# Nanobody mutations against a bacterial GST N-terminal domain-containing protein

The target is a GST N-terminal domain-containing protein from bacteria.

Target sequence: MYATPIPIVYTLTTCPACESLRTAWSDQGIKFEERQVDQSQEWLDEALSYAGEVPITVYPDGKVEIGYADEIG

Starting nanobody, numbered sequentially along the chain: EVQLVESGGRLVRTGGSLRLSCAASGFTSSPNPMGWFRQAPGKEREVVAAIIVSTGVAWHADSVKGRFTISRDNAKNTVYLQMNSLKPEDTAVYYCAASLDESSLLGRFGYWGQGTQVTVSS

The two are predicted to dock like this:
Amino acid sequence: MYATPIPIVYTLTTCPACESLRTAWSDQGIKFEERQVDQSQEWLDEALSYAGEVPITVYPDGKVEIGYADEIG
Amino acid sequence: EVQLVESGGRLVRTGGSLRLSCAASGFTSSPNPMGWFRQAPGKEREVVAAIIVSTGVAWHADSVKGRFTISRDNAKNTVYLQMNSLKPEDTAVYYCAASLDESSLLGRFGYWGQGTQVTVSS
């Protein structure tokens, strides 16, 4: 059984905007793959190819969003 | 008062090694991330390396990968830049930088040292 393509979100463990995203998307039932970049050099390298601040959301169609609800911190 | 103090910059020959230190003091909470930037004469300041101080996960610019290593000593609130195989192109003022912005990876470094000069002679 294959998963439906879902967004990837690069985060830091203690980022307020990341926590807001987690809470809101969990409440809305939105599925995503979280990559905590403070836990993985590979994920940090990936995130930095997009932006210098989290959260970074990469949608299956390639669209990239920086921040959440006009927050980037 | 908040301070970042770099040390260790000096003149070295091509192929040499040098270790820079950056001591952080006066912060009410530990800064995270920390990083090293450099600015050569007539050029824009560029990021060299950064570290998530809480976990030790590090990033290095492609121009220095394999030659430079950022590291930390959390007991001393200090980060280091070990520079090996130095080239004349590495000549620059090296700045330590820190963030208290919990969302920053390389973006919002709000605290900067005064810089330490590294000169690599041919």

All structures, and all calls on whether a mutation strengthens, weakens or preserves binding, are computed rather than measured.

## CDR3 and CDR1 at the target's loops

Step 1 is E102Q in the binder's CDR3, where the glutamate rests against target P16. The mutation appears inconsequential for predicted binding. Glutamine keeps the same contact, which suggests that the negative charge matters little here. The starting design remains the parent, the design on which the next step builds.

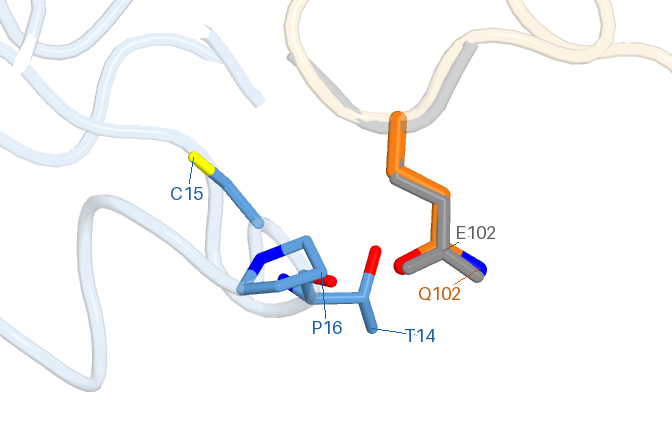
E102Q beside target T14, C15 and P16, with the old side chain gray, the new one orange and target residues blue. In every panel, a dashed line is a polar contact in that particular model; the discussion ignores those that don't recur across predictions.

Step 2 tries N32H+L105I. N32, in CDR1, has no stable contact. L105, in CDR3, sits among target L12, V37, L44, L48, G52 and V54, with a backbone hydrogen bond to G52. Binding rises, per the model, and this variant becomes the parent.

H32 grazes target T14, and I105 keeps the leucine's contacts except target V37. Binder S103 loses its hydrogen bond to target I72, binder G107 loses its bond to target G52, and binder R108 comes off target I72. The β-branched isoleucine may suit the hydrophobic patch well enough to offset these losses, but its effect cannot be separated from the histidine's.

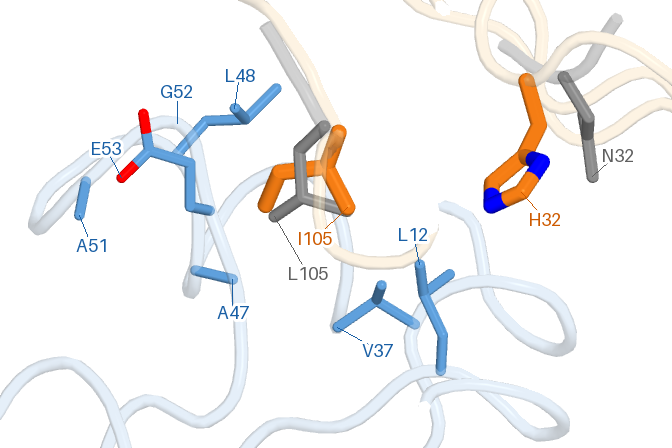
N32H+L105I, with target L12, V37, L48 and G52.

Step 3 is S104A, at a CDR3 serine that only brushes target L12, G52 and E53. If it is applied, binding is predicted to go up, so it is carried forward. Alanine makes the same light contacts, while binder I105 now also meets target E53. Removing a hydroxyl with no evident partner may lower the cost of shedding water and let the loop settle closer.

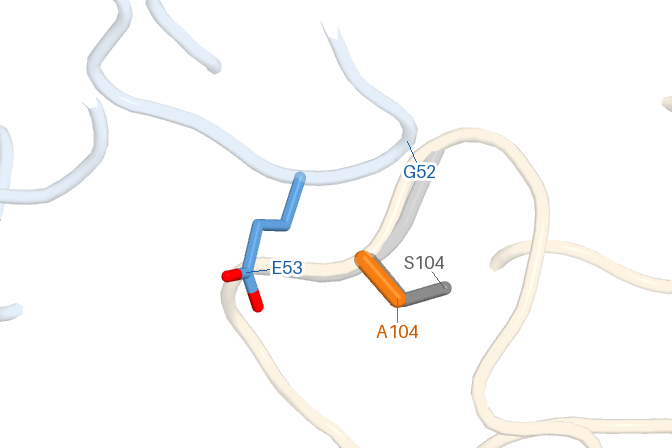
S104A next to target G52 and E53.

Step 4 is I105M+R108N. I105 occupies the hydrophobic patch, and R108 forms a salt bridge with target E53. In the model, the pair seems unfavorable to binding, and the parent stays.

M105 reaches target V37 and A47 but leaves L12, and N108 makes a neutral hydrogen bond to target E53. Binder V57 also picks up target S40. The flexible methionine may fit less snugly, or the lost charge pairing may contribute.

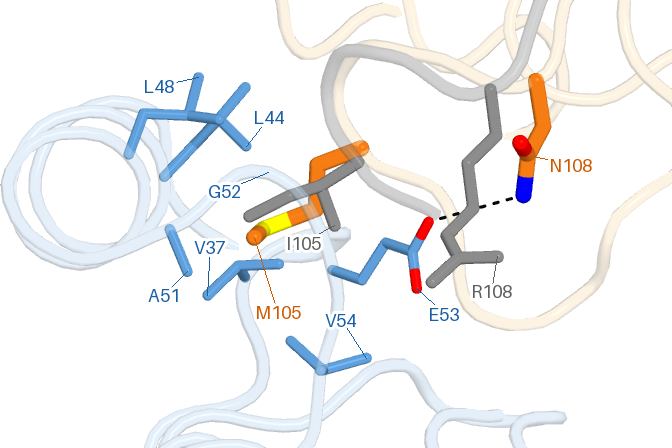
I105M+R108N among target V37, L44, L48, E53 and V54.

## The binder's contacts with target L48 and V54

Step 5 is W59Y+S103Y. W59, in CDR2, lies against target L48, and S103, in CDR3, shares a backbone hydrogen bond with target V54. The pair appears strongly detrimental to predicted binding and is dropped. The variant has no reliable placement on the target, so its contacts cannot explain the loss. One possibility is that a tyrosine ring is hard to accommodate where the two backbones meet.

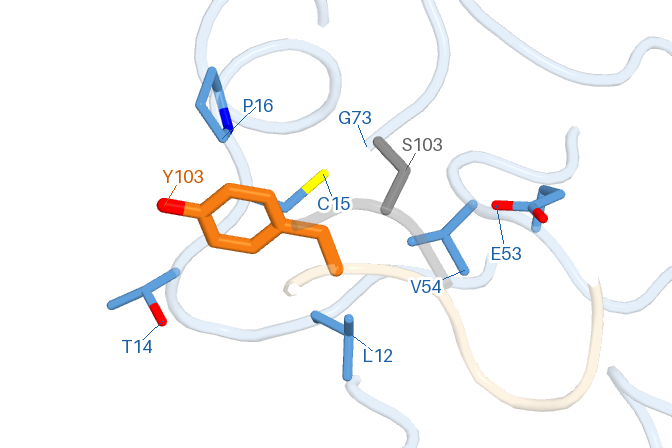
S103Y with target L12, C15, P16, E53 and V54.

Step 6 tries S103R+L106D. S103 pairs with the backbone of target V54, while L106 touches target L48 and bonds to the backbone of target G52. Binding drops sharply, per the model, and the parent is kept. Again no trustworthy pose emerges. Arginine may crowd the backbone pairing, and aspartate would put a charge against a nonpolar leucine, so either could be responsible.

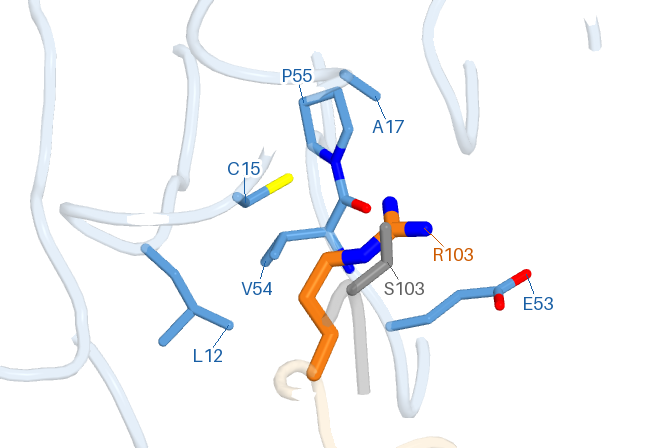
S103R laid onto the parent's pose, near target L12, C15, E53 and V54.

## CDR1 and the flanks of CDR3

Step 7 is P33L+E102Q. P33, in CDR1, makes no lasting contact, and E102 rests on target P16. With both mutations applied, binding is expected to go up, and the variant becomes the parent.

L33 also stays off the target, while Q102 lightly touches target L12, T14, C15 and P16. Binder H32 now packs against target L12, and binder I105 gains target A47. Because E102Q alone is neutral in step 1, replacing the rigid proline may be what helps, by letting CDR1 shift. The parent has changed since then, however, so a joint effect remains possible.

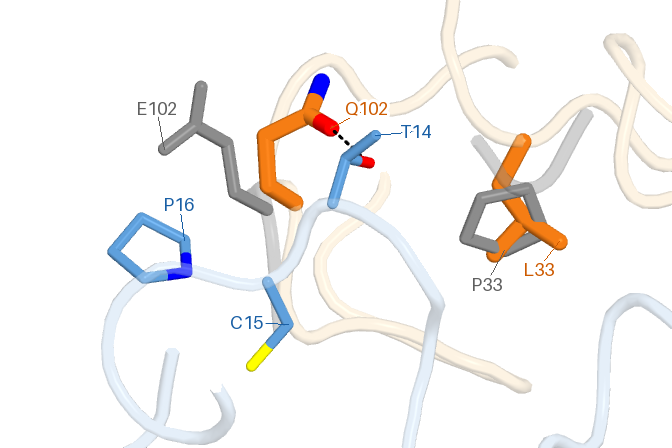
P33L+E102Q, with target T14, C15 and P16.

Step 8 is D101Q+S103Y. D101 has no regular partner on the target, and S103 holds the backbone bond to target V54. Placed in the parent, the pair seems highly unfavorable to modelled binding and is set aside.

Q101 still has no partner. Y103 keeps the backbone bond and leans on target E53, while binder I105 loses its contact with that residue. The ring may be displacing the loop, although D101 could also have a role in shaping it.

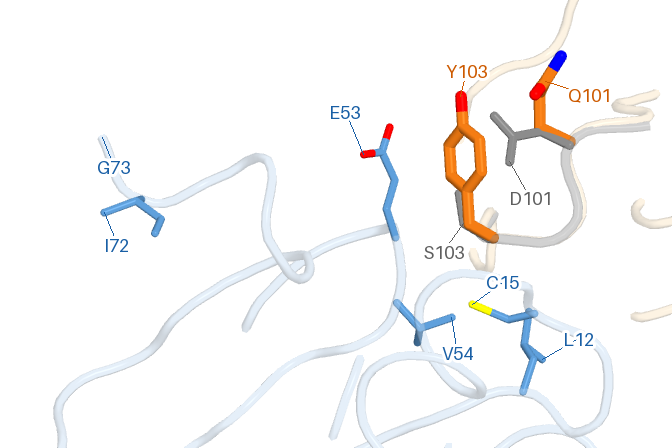
D101Q+S103Y, with target C15, E53, V54 and I72.

Step 9 is S99T+Q102G, both in CDR3. S99 has no stable target contact, and Q102 skims target L12, T14, C15 and P16. The pair appears very detrimental to computed binding, so the parent stands.

T99 remains out of contact, and G102 only grazes target L12 and C15. Binder A58 gains a backbone hydrogen bond to target Q41. These small shifts do not explain so large a loss. Glycine may loosen the loop, or threonine's extra methyl may disturb its base.

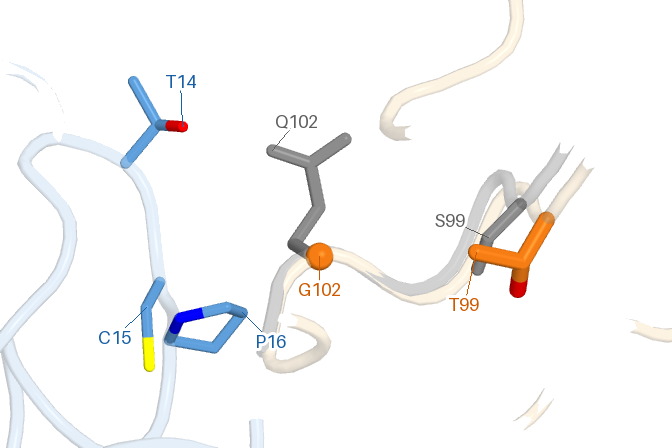
S99T+Q102G, with target T14, C15 and P16.

Step 10 tries R108S, replacing an arginine that lies along target E53 and forms a salt bridge with it. Binding holds about steady, per the model, and the parent keeps R108.

S108 has no lasting contact, and binder D101 now sits near the like charge of target E53. The salt bridge seems to add little, perhaps because water competes for both charges. In hindsight, its loss is an unlikely sole cause of the drop in step 4.

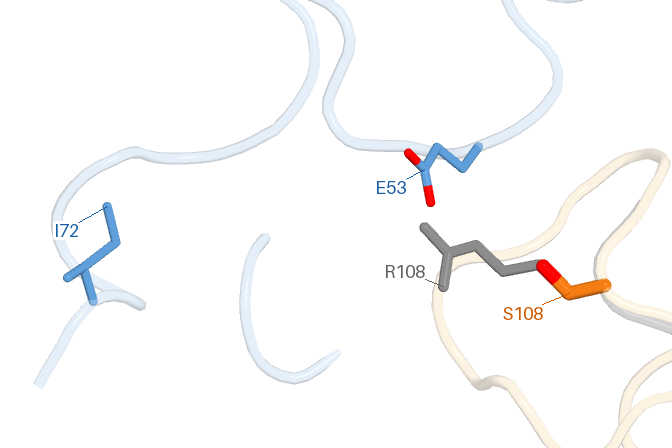
R108S near target E53 and I72.

## CDR3 in the target's hydrophobic patch

Step 11 is Q102G+I105Y. Q102 brushes target L12 and T14 through P16, while I105 nestles among target L12, L44, A47, L48, G52, E53 and V54. If both mutations are applied, binding is predicted to go far down, so neither is kept. The model finds no dependable arrangement for the complex. Tyrosine may be too large and polar for the patch, but Q102G is also part of the steep loss in step 9.

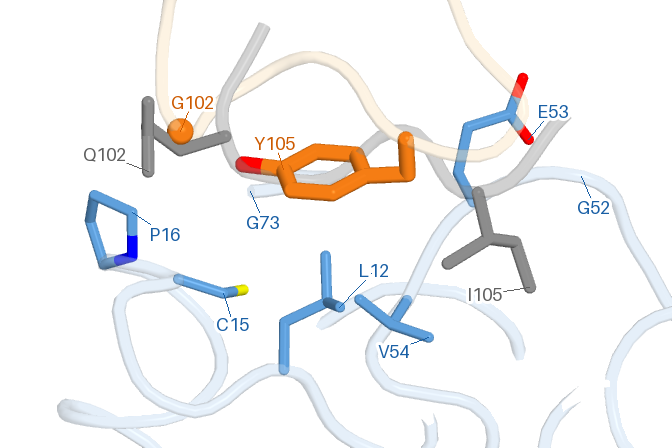
Q102G+I105Y laid onto the parent's pose, with target L12, P16, G52 and V54.

Step 12 is A104G+I105P. A104 lightly meets target L12, G52 and E53, and I105 fills the patch while bonding to the backbone of target G52. The pair seems severely unfavorable to predicted binding, and the parent is unchanged.

No pose is certain enough to read contacts from. Proline has no amide hydrogen and restricts the backbone, while glycine adds flexibility, so together they could distort a stretch that binds through its main chain.

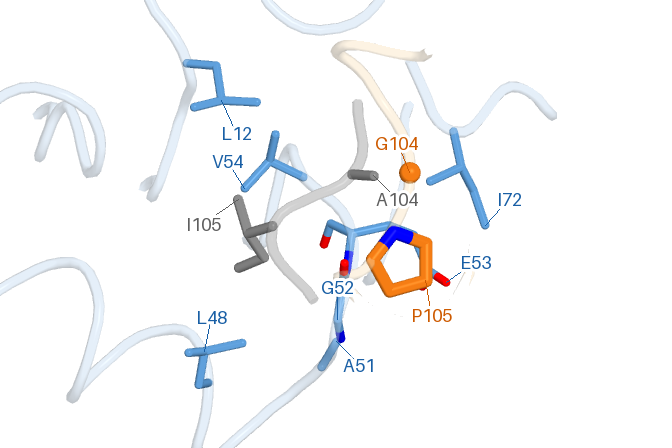
A104G+I105P laid onto the parent's pose, with target L12, L48, G52 and E53.

Step 13 is S103G+I105L. S103 bonds to the backbone of target V54, and I105 spans the patch, including target A47. The pair appears detrimental to modelled binding and is not carried forward.

Both positions keep their backbone bonds. L105 misses target A47, and binder R108 regains target I72. The result agrees with step 2 in suggesting a preference for isoleucine over leucine, though a more mobile glycine at 103 could equally account for it.

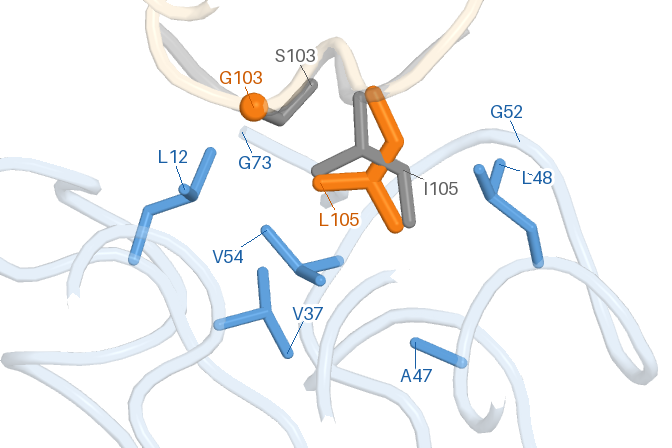
S103G+I105L among target L12, A47, L48, G52 and V54.

## CDR2 on the target's helices, and binder position 103

Step 14 tries I52K+S103Y. Binder I52, in CDR2, sits against target D38 and L44, and binder S103 pairs with target V54. Binding drops steeply, per the model, and the parent stays.

The variant cannot be placed with confidence. Lysine could in principle pair with target D38, but it would also bring a charge next to target L44. S103Y has now accompanied a large loss with three different partners, which casts suspicion on it without isolating it.

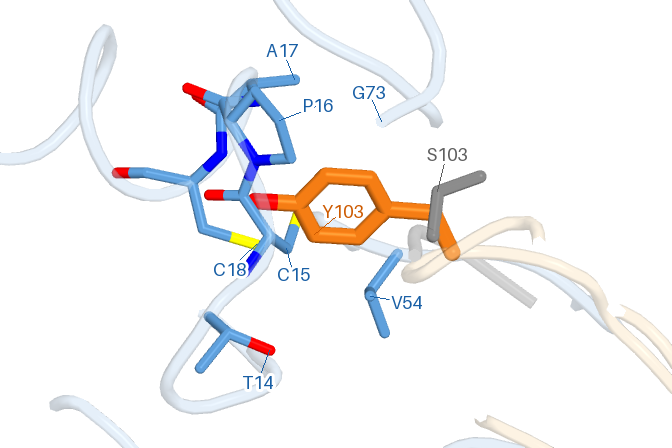
S103Y laid onto the parent's pose, near target T14, C15, P16 and V54.

Step 15 is W59Y+S103L. W59 covers target L48, and S103 makes its backbone bond to target V54. With these applied, binding is expected to go down, so the parent is retained.

Y59 still touches target L48, and L103 keeps the bond while adding contact with target C15. The contacts alone do not explain the decline. The smaller ring may cover target L48 less well, or leucine may strain the loop. The loss is milder than with W59Y+S103Y in step 5, consistent with a size penalty at 103, although the parents differ.

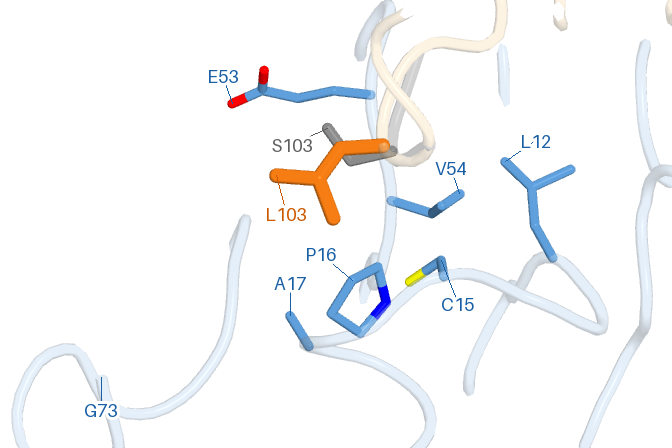
S103L beside target C15, P16, E53 and V54.

Step 16 is V57N+W59K, both in CDR2. V57 is tucked against target D38, Q39, Q41 and L44, and W59 rests on target L48. In the parent, the pair seems strongly unfavorable to predicted binding and is discarded.

N57 trades that packing for a hydrogen bond to target Q41, which also bonds to the backbone of binder A58. K59 still reaches target L48. Target D38 loses its contact with binder I52 and its hydrogen bond with binder T55. The new polar bonds apparently fail to repay the lost packing along these helices.

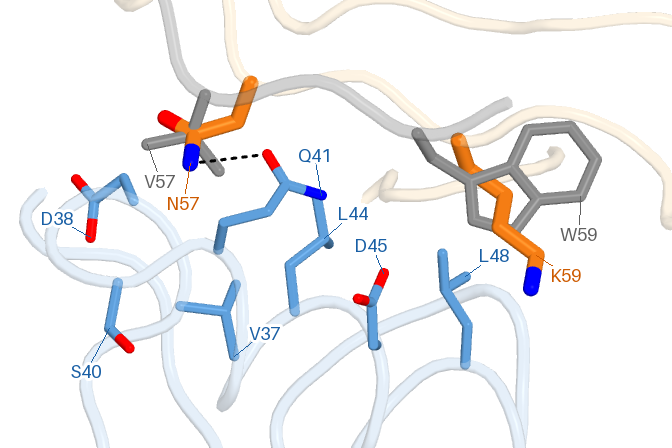
V57N+W59K with target D38, Q41, L44 and L48.

## The whole interface

The best design is the parent made in step 7, carrying N32H+P33L+E102Q+S104A+L105I. It is predicted to bind far better than the start, and its interface is modelled with moderate confidence.

Final sequence: EVQLVESGGRLVRTGGSLRLSCAASGFTSSPHLMGWFRQAPGKEREVVAAIIVSTGVAWHADSVKGRFTISRDNAKNTVYLQMNSLKPEDTAVYYCAASLDQSAILGRFGYWGQGTQVTVSS

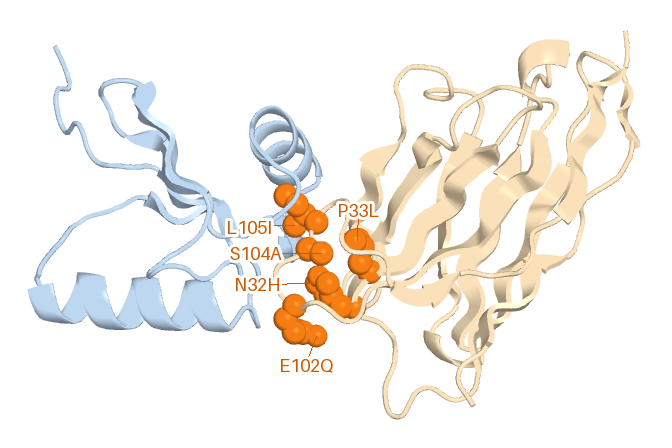
The final complex, with the target pale blue, the binder pale orange and side chains that differ from the start as orange spheres.

The predictions favor a CDR3 that lies backbone to backbone with the target, bonding binder S103 to target V54 and binder I105 and L106 to target G52. Position 105 is the main anchor, and the best designs fill the patch around target L12, L44 and L48 with isoleucine. Around it, they keep a small serine at 103, alanine at 104 and nonpolar leucine at 106. Only S104A is shown to help on its own.

In CDR2, the predictions favor keeping hydrophobic I52, V57 and W59 against the target's helices, with binder T55 bonded to the backbone of target D38. In CDR1, H32 adds a contact with target L12. Charge at binder positions 102 and 108 looks dispensable.

The changes to avoid, all inferred from paired mutations, are bulky side chains at 103, glycine at 102 through 104, methionine, tyrosine or proline at 105, and polar or charged replacements for the binder residues that cover target L44 and L48.